Fitting an antibody Fv to a cupin barrel protein

A site that mixes charged side chains, exposed backbone and hydrophobic patches poses a chemical problem: a binder must cover the nonpolar surface while supplying partners for the polar groups it takes out of water. The target here is a Cupin 2 conserved barrel domain-containing protein from Streptomycetaceae.

Target sequence: MPKVSKQSATNVQEFGPVTDRREEMNGYTVEFVSFGADADLDGPLQSLPDGKCQCPHWGYVIAGRMRFVFADHEEVYEAGDAFYQPPGHRPYVDGGTELLQFSPTDALARTEQAIIDWMGRQQDGTP

Starting Fv: VH: QVQLQESGPGLVKPSQTLSLTCSFSGFSSKDPSPSAGWIRQPSGKGLEWLAYILFDDDKLYNPSLKSRLTISKDTSKNQVSLKITSVTAADTAVYFCARKTFGFSGYWGQGTLVTVSS VL: DIQMTQSTSSLSASVGDRVTITCRASQRIGYGLAWYQQKPGKAVKLLIYYAAVLASGVPSRFSGSGSGTDYTLTISSLQQEDFATYFCQQQYNKQRTFGQGTKLEIK

Co-folded model of the target and the binder:
């Protein structure tokens, strides 16, 4: 598939206020991510080294704002920024943010497994 | 008190447009925009997903039916509607609406039967 | 197009049994799989999403597993209220294809 857009992406997932539209392309997963509310991954990432995602991301902020915590600094990304996020990051994303990102498919899958495992543990609790 | 109610014509003639409406109530006003859509089940057969409106108002259609489907939302009336053009007997089914919330709860209506017959 | 196959259309079991229902995808769908319960006269109920995550309010005797192409729904100790038809659905692509269903009859 030589190109993908939000409309053409074949895989569309909803996770609460987050919609992830994506396609696998040559060993990378290309994602258009829309945030309907503020979001973070503090809970899901707890089982990973230093509580951080180990999947590198390349991307572009289409709209909104996000803050990423690395081992020794933080970085703020805003609309119009292209970025590279090396392994070892933790996201804090404002509602209204939309981004495009590229990640190695196998590395992304490991982070996703941690998220899914954490979600399974949370469903055992009742309010 | 979460409720979804399908409303449809019951009987539609071949080649006409089938129109369905889903009314929903009992959902929190704090959901920024409900994600909702339509599934159908022909008699004695399995379920077929049709269309969905996402919380950001983008629309997702079953690709094999896309040219015949239109989904729309009227937020002021808490309604989601589906139109299917150029119906045939193959469109005879029970039609369900469904809605998701941020808490990963999925709610379906009871369904409404639509028969396409001369 | 992605086809979803539930090889068993009907299955009988007794209250207290462990029941396993299977679903196979015609290509890899990863974690993009959901399980639903349909009872006569009742609204369809989401049981499992992301192949293994239990939906809110669903009893813990239900569980899902699998990745790639082969998936299972397990009921660890069957209850009288679990008499129903069970459907898998792939949520990997826009077809969002359902399996044909497996009717669980309690005997």

All structures and binding outcomes described here come from computation, not measurement. Numbering is sequential along each chain. Binder residues are marked VH or VL, and unmarked residues belong to the target.

The site includes a strand running from Asn11 to Phe15, the loop that follows it, and a helix bearing Ile116 and Met119. The starting Fv is the first working design.

1. VH Ser35 to Glu replaces a CDR-H1 residue that hydrogen-bonds to target Glu14. The resulting binder is predicted to grip the target far less firmly than the working design, and serine stays. The complex cannot be modelled reliably, but a likely cause is that a small hydrogen-bond donor gives way to a larger carboxylate that repels Glu14.

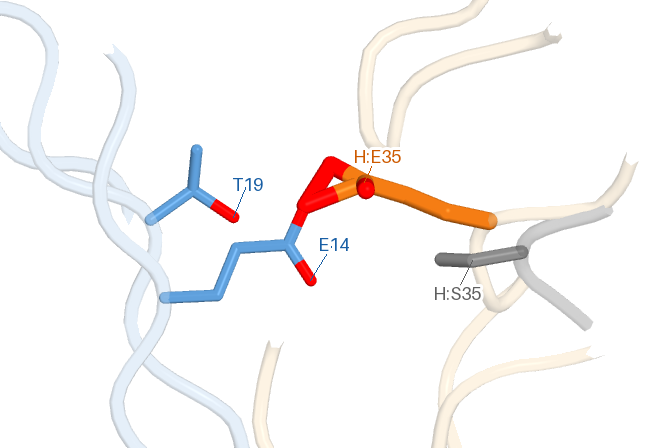
VH Ser35 to Glu, with the old side chain gray, the new one orange, and target Glu14 and Thr19 blue. In every panel, a dashed line is a polar contact in that particular model; some don't hold up in repeat predictions, and the text doesn't count them.

2. VH Leu54 to Ser shortens a CDR-H2 side chain that rests against Glu14. For predicted binding, the substitution is detrimental, and it is dropped. The new contacts are uncertain; serine is probably too small and polar to replace the packing that leucine supplies.

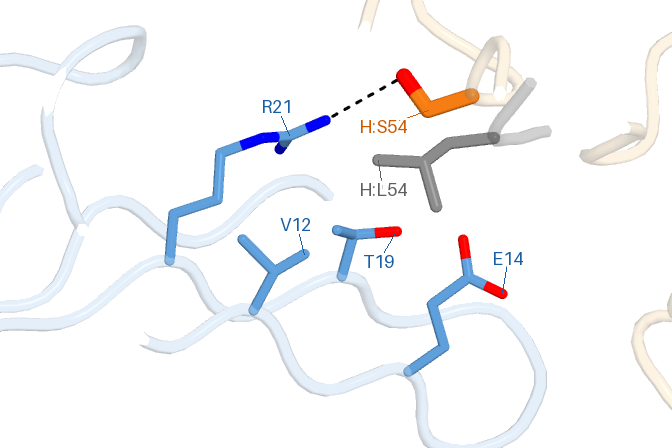
VH Leu54 to Ser, with target Val12, Glu14, Thr19 and Arg21.

3. VL Arg96 to Lys alters a CDR-L3 residue that hydrogen-bonds to the backbone of Val12. The lysine form is computed to perform far worse than the working design, so arginine remains. No dependable binding geometry emerges. Because the charge is conserved, the loss suggests a need for the reach and hydrogen-bonding geometry of the guanidinium group.

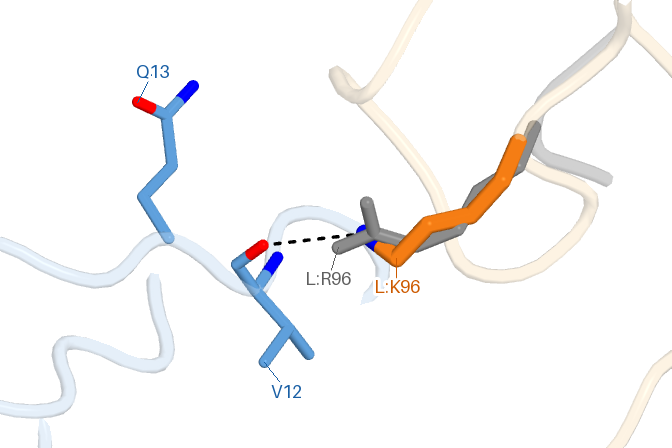
VL Arg96 to Lys, with target Val12 and Gln13.

4. VH Gly106 to Glu adds an acidic side chain at a CDR-H3 position with no lasting target contact. This binder is predicted to grip far more firmly and becomes the working design. The glutamate also makes no lasting contact, so contacts do not explain the gain. Replacing a flexible glycine may help hold the loop in shape.

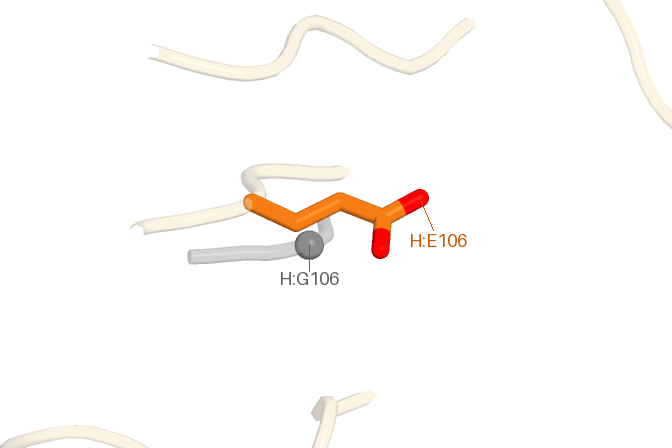
VH Gly106 to Glu, with no target residue near enough to draw.

5. VL Tyr31 to Ser removes a CDR-L1 ring that, in the working design, lies against Phe15 and Ile116. The modelled effect on binding is detrimental, and tyrosine is retained. Serine only grazes Ile116, probably leaving this hydrophobic patch poorly covered.

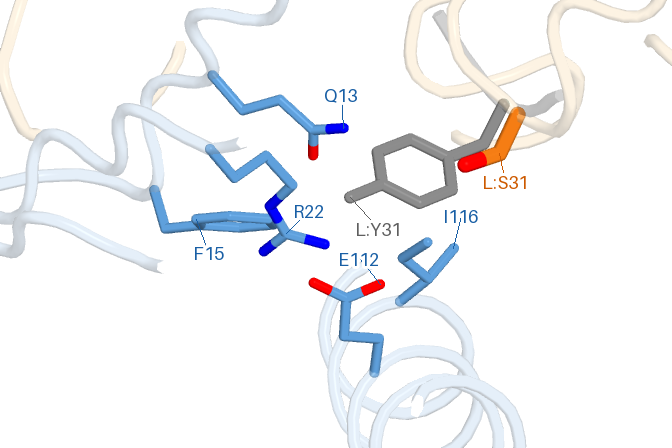
VL Tyr31 to Ser, with target residues including Phe15 and Ile116.

6. VL Ala52 to Ile enlarges a CDR-L2 residue that has no consistent contact with the target. The isoleucine form is predicted to perform better than the working design and is carried forward. It packs against Ile116, while the hydrogen bond from the VL Gln91 backbone to Gln13 disappears. The added nonpolar contact with the helix apparently outweighs that loss.

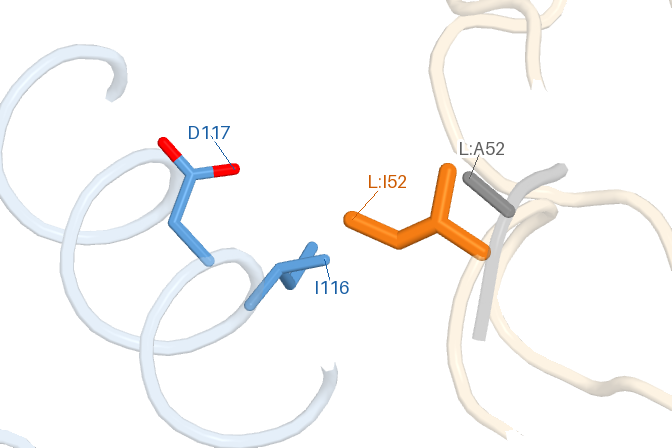
VL Ala52 to Ile, with target Ile116 and Asp117.

7. VL Tyr92 to Phe removes the hydroxyl from a CDR-L3 ring that leans on Asn11. The variant is expected to grip about as firmly as the working design, which stays unchanged. Phenylalanine keeps the same packing, suggesting that the hydroxyl contributes little.

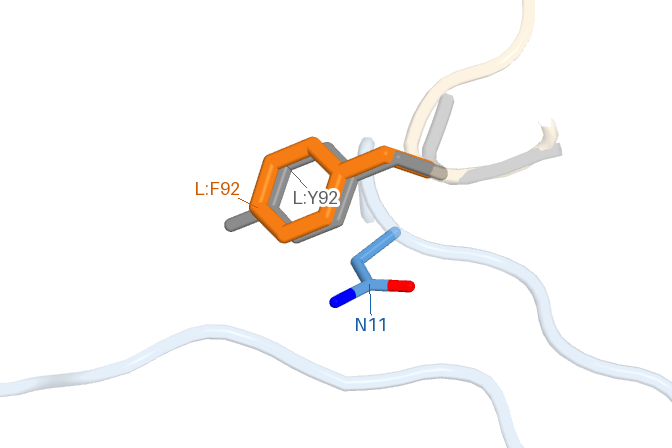
VL Tyr92 to Phe, with target Asn11.

8. VH Pro34 to Ala changes a CDR-H1 residue that just brushes Glu14 and Gly16. For predicted binding, the substitution is beneficial, and it joins the working design. Alanine touches the same residues just as lightly, leaving the gain unexplained by contacts. Releasing proline's backbone constraint might let neighboring VH Ser35 sit better against Glu14.

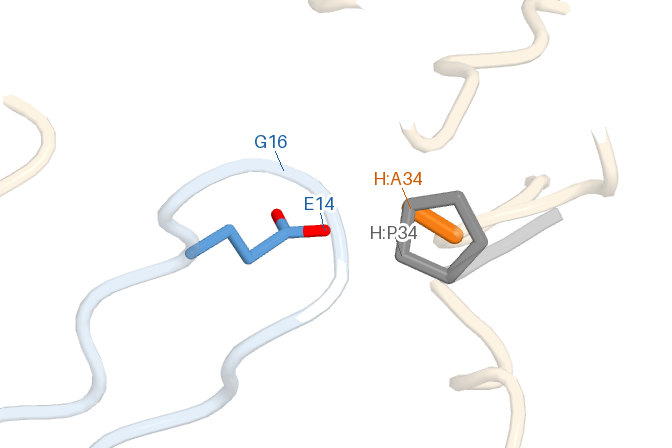
VH Pro34 to Ala, with target Glu14 and Gly16.

9. VH Asp57 to Gly removes a CDR-H2 carboxylate with no regular partner on the target. The glycine form is computed to perform on a par with the working design and is not adopted. Glycine finds no partner either, consistent with a position that contributes little to the interface.

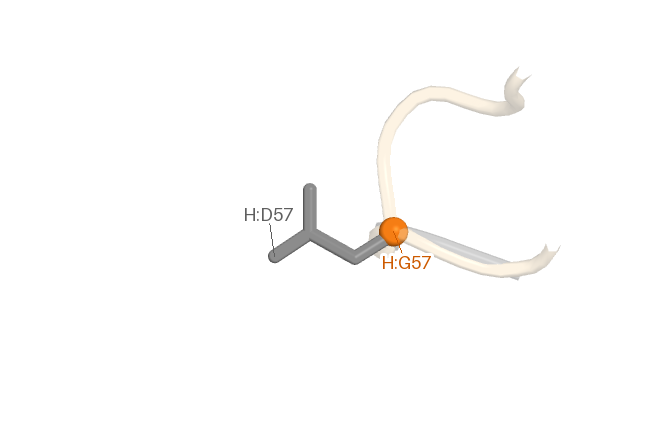
VH Asp57 to Gly, with no target residue close enough to show.

10. VH Lys30 to Ala and VH Phe104 to Tyr come in a single step. The CDR-H1 lysine has no stable target contact, whereas the CDR-H3 phenylalanine packs against Phe15, Gly16 and Met119. Together they yield a binder predicted to grip about as firmly as the working design, and neither is kept. Alanine remains unengaged. Tyrosine preserves the packing and hydrogen-bonds to the Gly16 backbone, but VH Leu54 loses its packing against Glu14. These effects may cancel, although the substitutions cannot be judged separately.

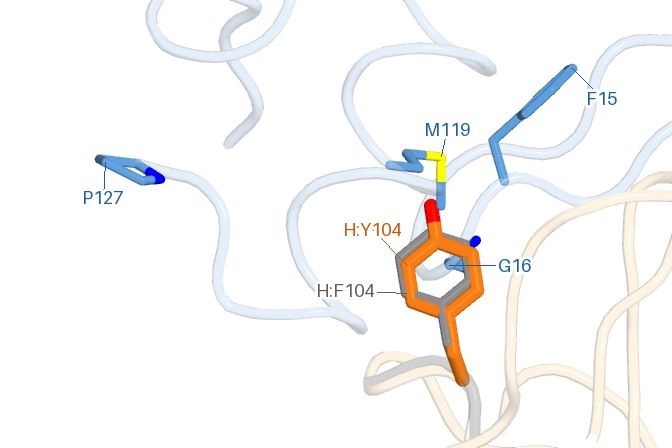
VH Phe104 to Tyr, with target Phe15, Gly16, Met119 and Pro127.

11. VL Asn93 to His and VL Gln95 to Tyr both alter CDR-L3, where the asparagine lightly touches Thr10 and the glutamine has no persistent target contact. This form is predicted to perform better than the working design, and both substitutions are carried forward. Histidine skims Thr10, Asn11 and Val12, while tyrosine does not engage the target. Nearby, VL Tyr92 and VL Lys94 gain backbone-to-backbone hydrogen bonds with Val12 and Thr10, respectively. VL Tyr92 also gains packing against Gln13, and VH Asp58 loses its packing against Arg21. The pair may help align the loop with the target strand, but neither substitution can be credited alone.

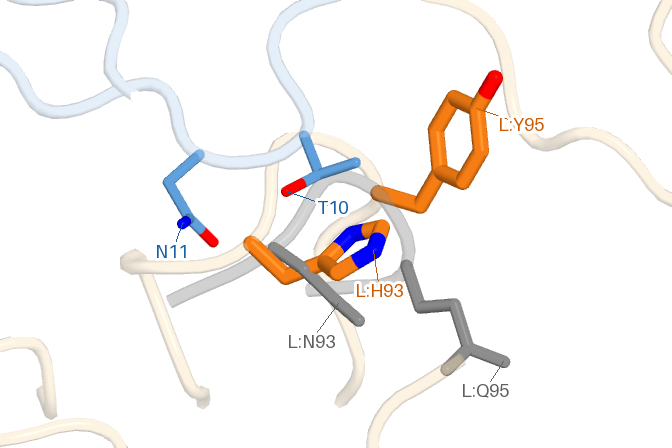
VL Asn93 to His and VL Gln95 to Tyr, with target Thr10 and Asn11.

12. VH Phe55 to Tyr adds a hydroxyl to a CDR-H2 ring lying on target Ser34, Phe35 and Gly36. The computed effect on binding is roughly neutral, so phenylalanine stays. Tyrosine hydrogen-bonds to the Gly36 backbone but packs only against that residue, and VH Asp56 loses a salt bridge to Lys6. The new bond plausibly just offsets these losses.

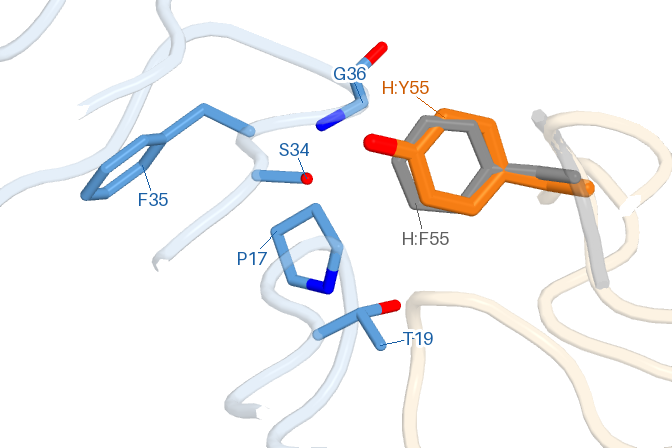
VH Phe55 to Tyr, with target residues including Ser34, Phe35 and Gly36.

13. VL Tyr50 to Ile replaces a CDR-L2 residue that hydrogen-bonds to the Glu14 backbone and covers Phe15, Ile116 and Met119. The binder is predicted to grip about as firmly as the working design, which keeps tyrosine. Isoleucine covers the same residues without the hydrogen bond. Elsewhere, VL Tyr92 gains a hydrogen bond to Asn11, and VL Tyr49 no longer packs against Met119. Nonpolar coverage seems to matter more here than aromaticity.

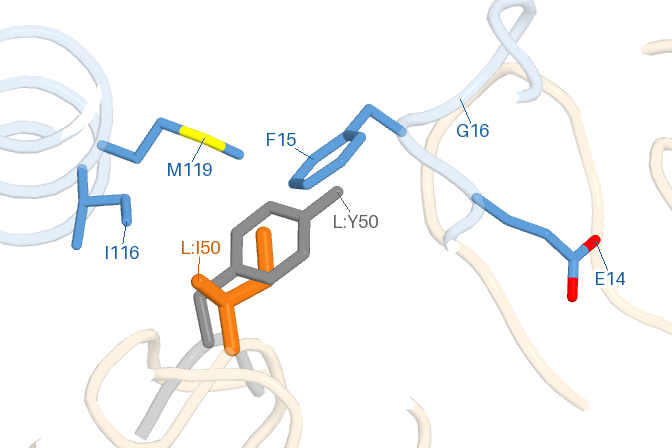
VL Tyr50 to Ile, with target residues including Glu14, Phe15, Ile116 and Met119.

14. VL Tyr92 to Lys places a charge on a residue that now packs against Asn11 and Gln13 and pairs its backbone with that of Val12. For modelled binding, the substitution is about neutral, and it is not kept. Lysine retains all these contacts, probably because its methylene groups can stand in for the ring and the backbone bond needs no particular side chain.

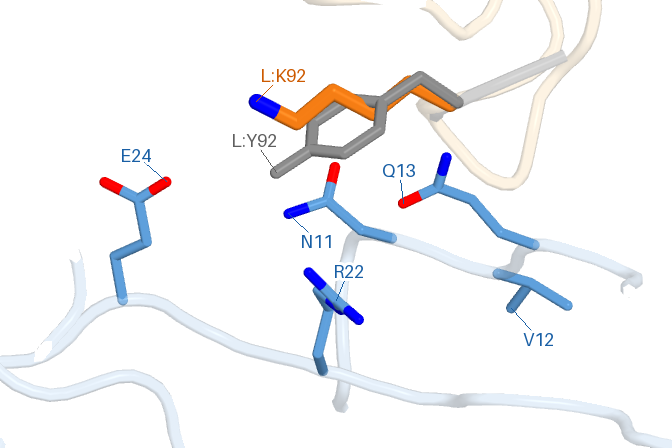
VL Tyr92 to Lys, with target residues including Asn11, Val12 and Gln13.

The best design in the series is the one from step 11, predicted to bind far better than the start. It carries VH Pro34 to Ala, VH Gly106 to Glu, VL Ala52 to Ile, VL Asn93 to His and VL Gln95 to Tyr.

Final Fv: VH: QVQLQESGPGLVKPSQTLSLTCSFSGFSSKDPSASAGWIRQPSGKGLEWLAYILFDDDKLYNPSLKSRLTISKDTSKNQVSLKITSVTAADTAVYFCARKTFGFSEYWGQGTLVTVSS VL: DIQMTQSTSSLSASVGDRVTITCRASQRIGYGLAWYQQKPGKAVKLLIYYAIVLASGVPSRFSGSGSGTDYTLTISSLQQEDFATYFCQQQYHKYRTFGQGTKLEIK

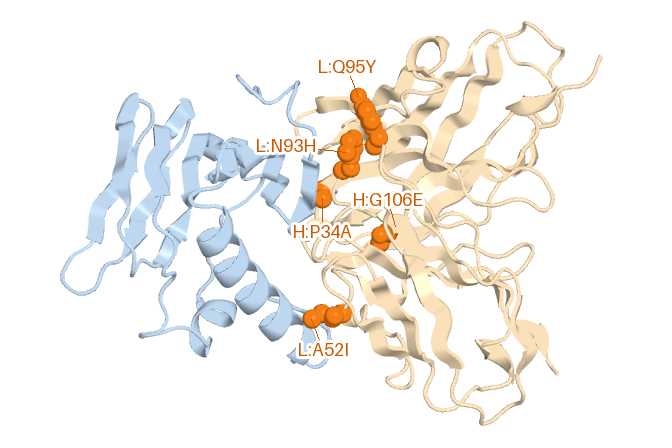
The final complex, with the target pale blue, the binder pale orange, and side chains that differ from the start as orange spheres.

Around target Glu14, the predictions favor a small donor at VH Ser35, nonpolar bulk at VH Leu54, and arginine at VL 96, which in the final model bonds to the Val12 backbone and forms a salt bridge with Glu14. That model also pairs VH Lys100 with Glu14, and VH Asp56 and VH Asp58 with Arg21, though these positions are untested.

Over Phe15, Ile116 and Met119, the predictions favor large hydrophobic side chains at VL 31, VL 50, VL 52 and VH 104. Along Thr10 to Val12, they favor backbone pairing with CDR-L3, seen with VL His93 and VL Tyr95 together, while VL 92 accepts tyrosine, phenylalanine or lysine. They also prefer VH Ala34 and VH Glu106, despite little or no direct contact.

The changes to avoid, by these predictions, are glutamate at VH 35, serine at VH 54 or VL 31, and lysine at VL 96. An added hydroxyl may form a new hydrogen bond without improving computed binding.